# Recognition of a mycobacterial DUF3060 protein by a helical minibinder

The target was a DUF3060 domain-containing protein from Mycobacterium, possibly one domain of a longer chain.

Target sequence: MHWRTVAGSLATCVVTIAVTPAAPSPAAHAKNGDTHVIGEGIQQTLDCNDATLVVNGTRNYVNALGNCWAVTVMGSGNTIIADSVTHDITVYGYDETVFFHNGAPVLWDRGRELGMVNRLQQVPA

Starting binder, 64 residues: QYLSDEEREKVYNEYKAKIKKLGDTKMAKIALIIIDDFYKDPEKFNKGFRENQEILYQAAKKEA

The site was largely a face of β-strands bearing target residues H36, I38, N56, T72, M74, D88 and Y92, bordered by loops and by a helix carrying R110 and L114. The binder met it with helix 2, helix 3 and the loop between them.

All structures and binding effects described here were model predictions, not experimental findings. Each candidate was built from, and compared with, the best design so far, called the incumbent. Substitutions always refer to the binder.

## 1. K29S+I30V

The K29S+I30V variant was predicted to lose affinity. In helix 2, K29 had rested against target L114, and I30 against target Y92 and L114. The shorter side chains probably covered this nonpolar patch less well, although no reliable complex emerged to show it.

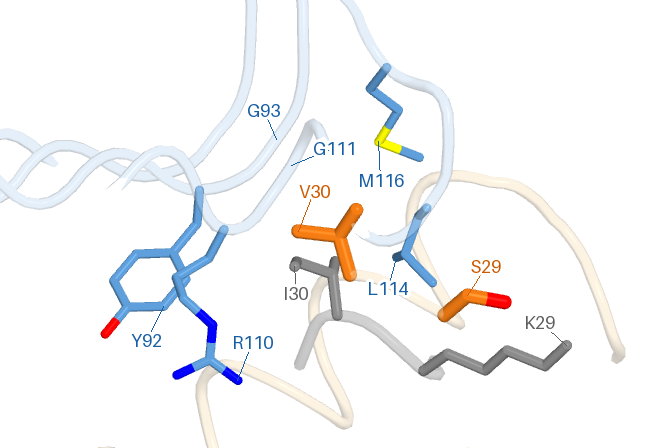
K29S+I30V near target Y92 and L114, with old side chains gray, new ones orange and target residues blue. Each close-up shows one of several predicted models, with close polar atoms joined by dashes; only those that persist from model to model count as bonds in the text.

## 2. N52D+I55K

With N52D+I55K introduced, the computed verdict was impaired binding. In helix 3, N52 had grazed the target's strands, while I55 lay against target I38 and N56. The candidate could not be placed with confidence, perhaps because charges are costly to bury there.

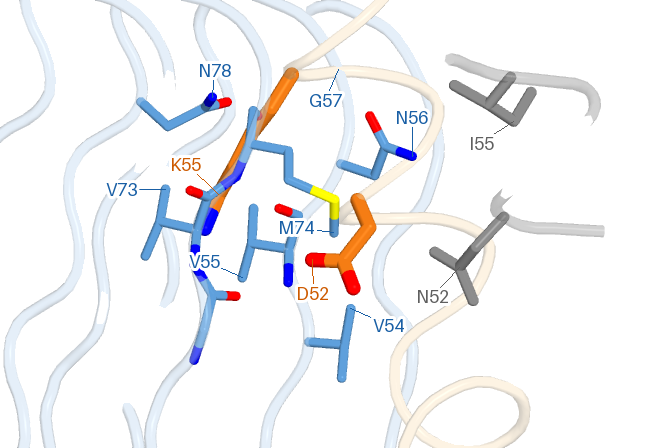
N52D+I55K, laid onto the earlier pose, near target V54, N56 and M74.

## 3. M27F+D37F

The predicted affinity of M27F+D37F came out behind the incumbent's. M27 had only brushed the target, but D37, in helix 2, had hydrogen-bonded to target Y92 and formed a salt bridge with target R110. Phenylalanine can do neither, which may explain why no convincing pose was found.

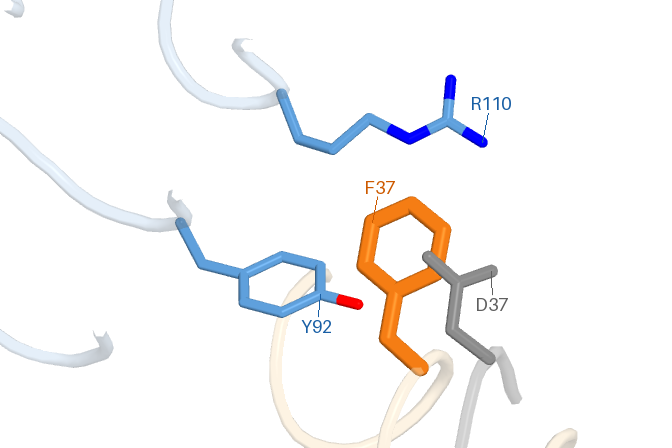
D37F beside target Y92 and R110.

## 4. D37E+L56I

When D37E+L56I was introduced, modelled binding declined. Glutamate kept the charge of D37 but added a methylene, while isoleucine reshaped a helix 3 contact with target M74. The pose was uncertain, and either change could have spoiled the fit.

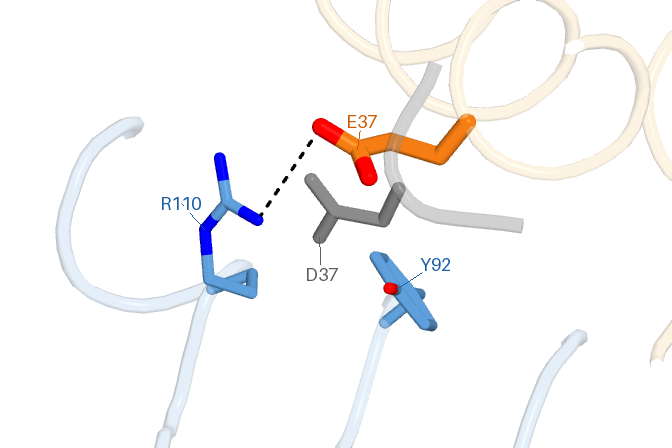
D37E beside target Y92 and R110.

## 5. I35L+F45Y

Under I35L+F45Y, predicted interaction with the target was strongly favoured. Position 35, in helix 2, made no steady contact before or after. In the loop, Y45 kept the ring contact of F45 with target T72 and added a hydrogen bond to it. Threonine offers both a methyl and a hydroxyl, so tyrosine plausibly suited it better, though F45Y was not tested alone. Binder I30 also reached target M116. The candidate became the incumbent.

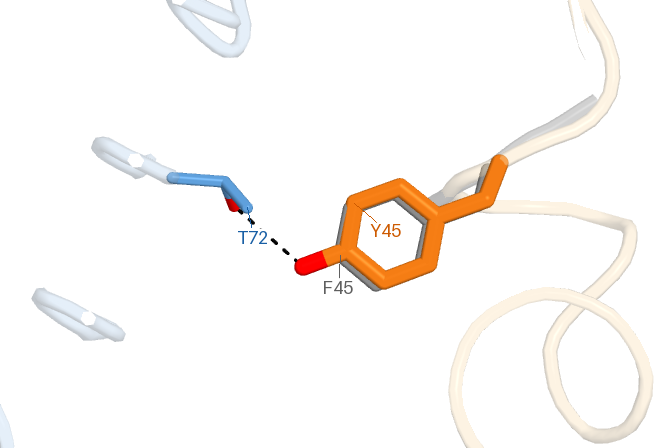
F45Y beside target T72.

## 6. R50K+Q53M

The R50K+Q53M variant gained affinity in the model. Neither helix 3 position touched the target steadily, before or after. Nearby, binder N52 gained hydrogen bonds to target H36 and N56, and binder K47 gained one to the backbone of target D34, while binder E43 lost one to target H29. The effect seemed indirect, perhaps a resettling of the helix. Both substitutions were carried forward.

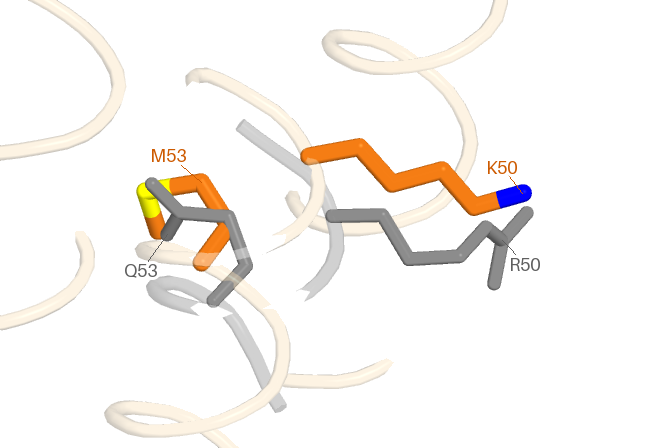
R50K+Q53M, with no target residue close enough to be drawn.

## 7. D37E+F38L

For D37E+F38L, the predicted verdict was severe impairment, and no dependable pose remained. The candidate lengthened the acid that engaged target Y92 and R110, and removed the helix 2 ring that lay on target T72 and M74. This second setback involving D37E suggested that reach mattered as well as charge.

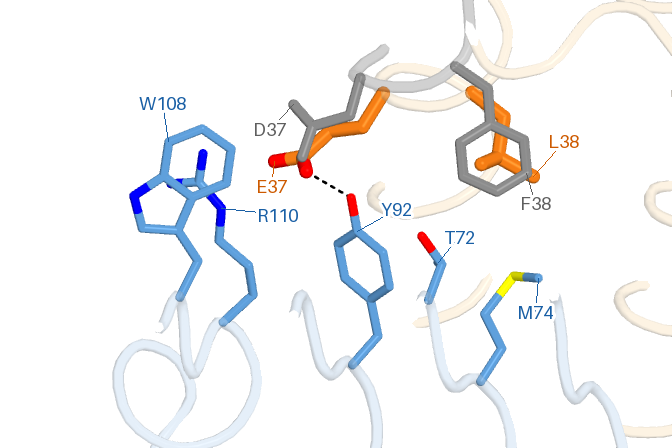
D37E+F38L near target T72, M74, Y92 and R110.

## 8. K44Q+K47R

The computed affinity of K44Q+K47R came out far behind. In the loop, K44 had formed a salt bridge with target D88 and leaned on target T52 and W69; neutral Q44 touched target K31 instead. R47 kept the backbone hydrogen bond to target D34 but lost the packing against D34 and H36. Binder K26 and K29 also left target L114, suggesting that a loosened loop had let helix 2 shift.

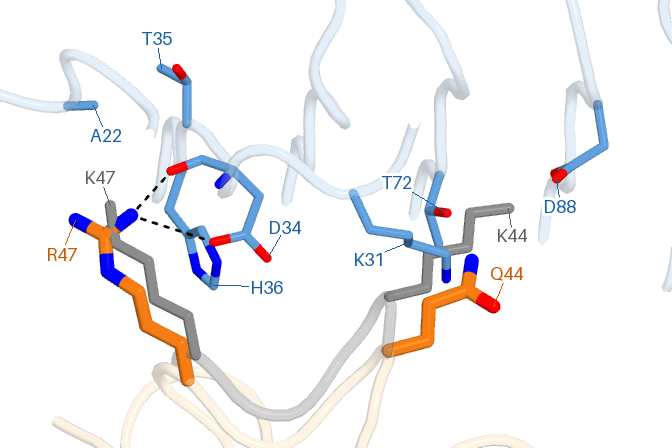
K44Q+K47R near target K31, D34, H36 and D88.

## 9. E51N+N52I

When E51N+N52I was introduced, predicted binding declined sharply. In helix 3, N51 gave up the contact of E51 with target I38. I52 still met target M74 but lost the hydrogen bonds to target H36 and N56, and helix 2 again lost contacts with target L114. An amide, able to donate and accept hydrogen bonds, apparently suited position 52.

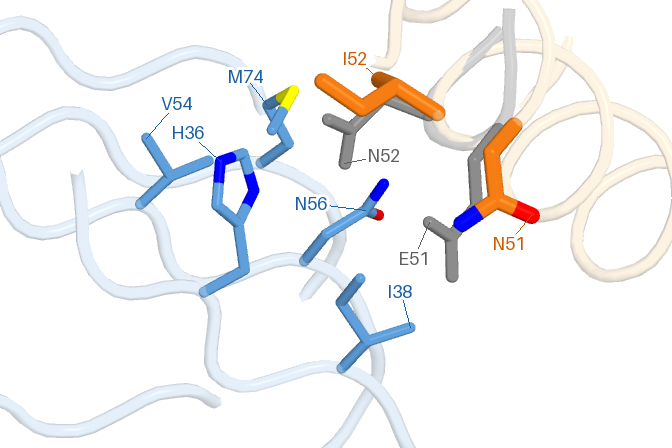
E51N+N52I near target H36, I38, N56 and M74.

## 10. I34V+L56F

Under I34V+L56F, modelled interaction was essentially unaffected. In helix 2, the smaller V34 kept target Y92 but lost M74, while the larger F56 covered target M74 and reached G75. The changes may have offset each other, and the incumbent stayed.

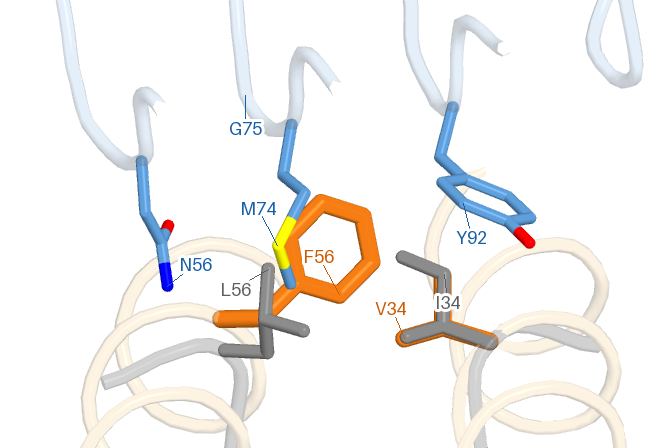
I34V+L56F near target M74, G75 and Y92.

## 11. D37N+E43M

The D37N+E43M variant was predicted to lose much affinity, and its placement was unresolved. E43, in the loop, had scarcely reached target K31. D37N was therefore the likelier cause: asparagine approximates the shape of aspartate but lacks the charge to pair with target R110.

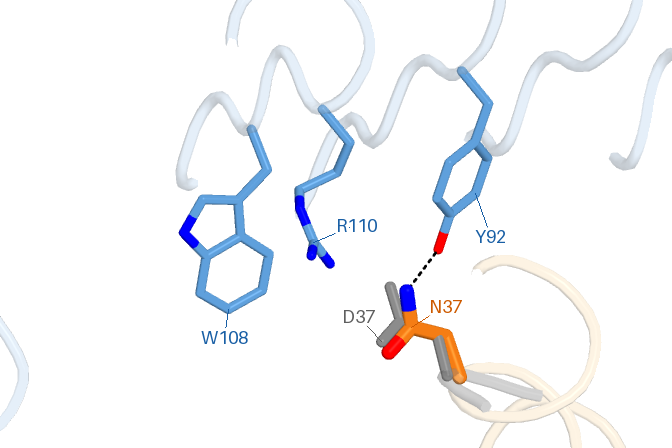
D37N beside target Y92, W108 and R110.

## 12. F38Y+E43R

With F38Y+E43R, the modelled verdict was a large impairment. R43 merely skimmed target H29. Y38 retained target M74 but lost T72, and binder Y45 lost its hydrogen bond to that threonine. The added hydroxyl may have crowded a spot that fitted a plain phenyl ring.

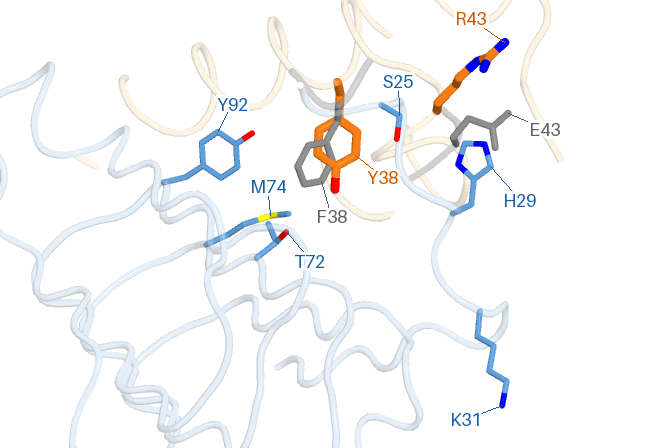
F38Y+E43R near target H29, T72 and M74.

## 13. K26V+F38L

The expected affinity of K26V+F38L came out behind the incumbent's. In helix 2, V26 could not replace the hydrogen bond from K26 to the backbone of target L114. L38 lost target T72 and hardly reached M74, suggesting that leucine was too small to span them.

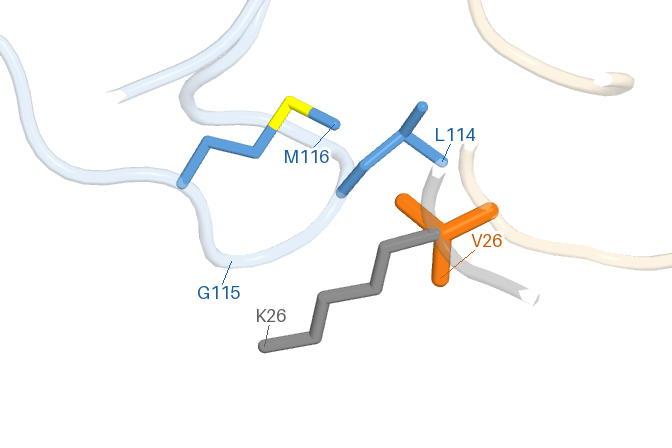
K26V near target L114, G115 and M116.

## 14. I33S+F38I

When I33S+F38I was introduced, computed binding declined steeply, leaving no trustworthy pose. In helix 2, I33 had lain against target Y92, and F38 against target T72 and M74. Shrinking both probably removed too much nonpolar surface.

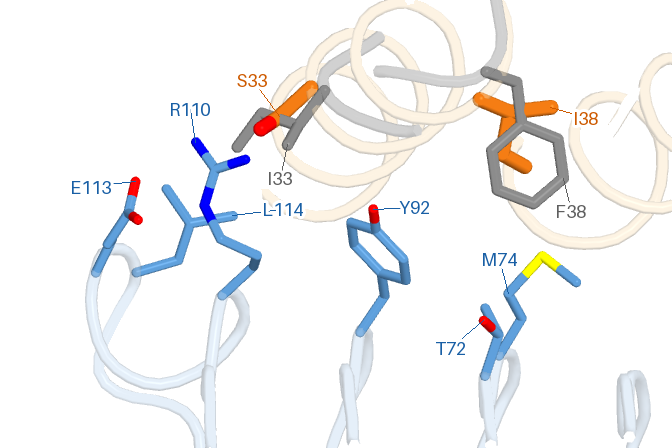
I33S+F38I, laid onto the earlier pose, near target T72, M74 and Y92.

## 15. M27L+L56F

Under M27L+L56F, predicted interaction was about unchanged. L27, in helix 2, met target Y94 as methionine had, and F56 again extended from target M74 to G75. Both positions seemed tolerant of another hydrophobic residue, but neither substitution was kept.

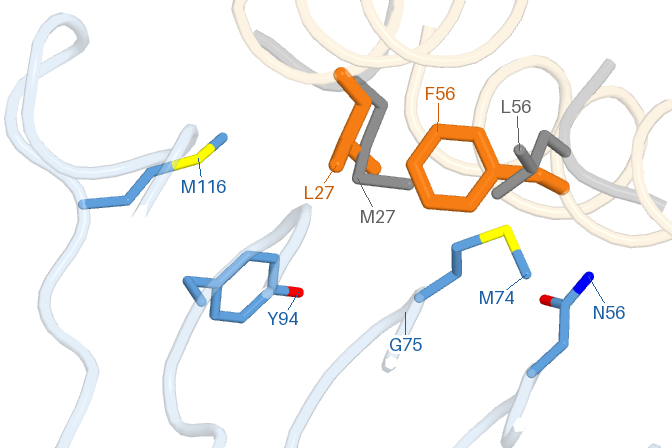
M27L+L56F near target M74, G75 and Y94.

## 16. I34V+K47Y

The I34V+K47Y variant gained predicted affinity. This time V34 held both target M74 and Y92. In the loop, Y47 gave up the hydrogen bond to target D34 and lay against target A30 and H36, where a flat ring may have fitted better than a flexible lysine. Binder E63 gained a hydrogen bond to target Y94, while binder E51 left target I38. I34V had earlier been part of a neutral pair, which pointed to K47Y without isolating it. The candidate became the incumbent.

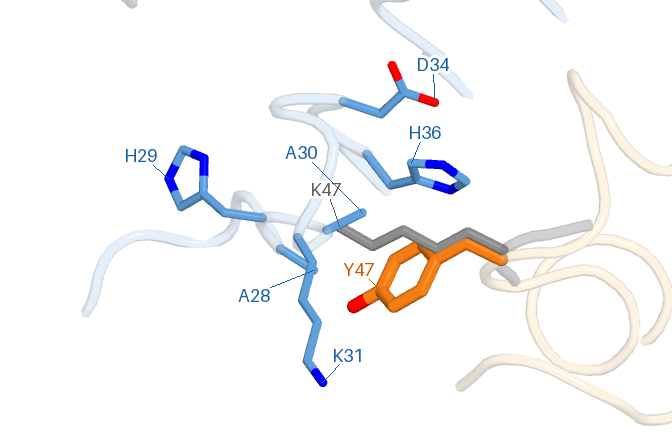
K47Y near target A30, D34 and H36.

## 17. I33K+E63D

For I33K+E63D, the computed verdict was heavy impairment, with no credible complex. I33 had nestled among target Y92, R110 and L114, so lysine would have brought a positive charge close to the arginine. Shortening E63, in helix 3, may also have broken its hydrogen bond to target Y94.

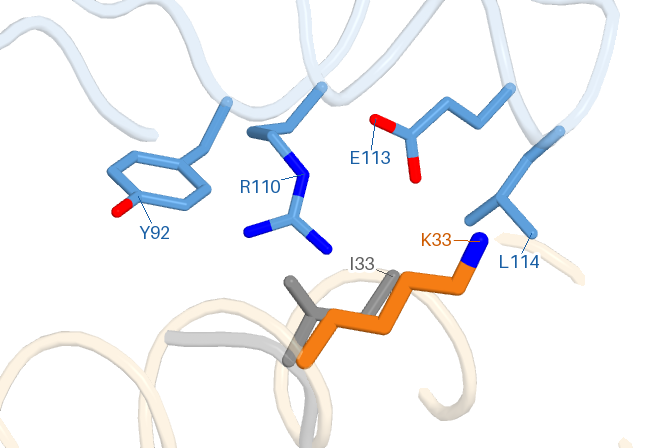
I33K, laid onto the earlier pose, near target Y92, R110 and L114.

## What the target preferred

The best design was candidate 16, carrying I34V+I35L+F45Y+K47Y+R50K+Q53M. It was predicted to bind far better than the starting binder, with a confidently modelled interface.

Final sequence: QYLSDEEREKVYNEYKAKIKKLGDTKMAKIALIVLDDFYKDPEKYNYGFKENMEILYQAAKKEA

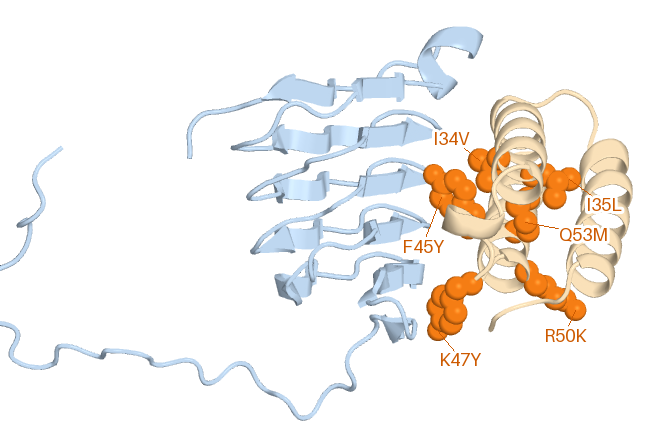
The final complex, with the target pale blue, the binder pale orange and side chains that differ from the start shown as orange spheres.

Because substitutions came in pairs, preferences at single positions remained inferences. In binder helix 2, the predictions favoured hydrophobic I30, I33 and V34 around target Y92, with K29 against target L114. They also favoured aspartate at 37 for target Y92 and R110, and phenylalanine at 38 across target T72 and M74.

In the binder loop, they favoured a positive K44 opposite target D88, a hydrogen-bonding Y45 at target T72, and an aromatic Y47 against target A30 and H36. In binder helix 3, they favoured the N52 amide for target H36 and N56, nonpolar I55 against target I38, and leucine or phenylalanine at 56 over target M74.

The predictions argued against shrinking or charging the hydrophobic contacts around target Y92 and L114, apart from the modest I34V trim, and against neutralising binder K44. Even conservative replacements of binder D37 or F38 appeared only in candidates predicted to bind worse.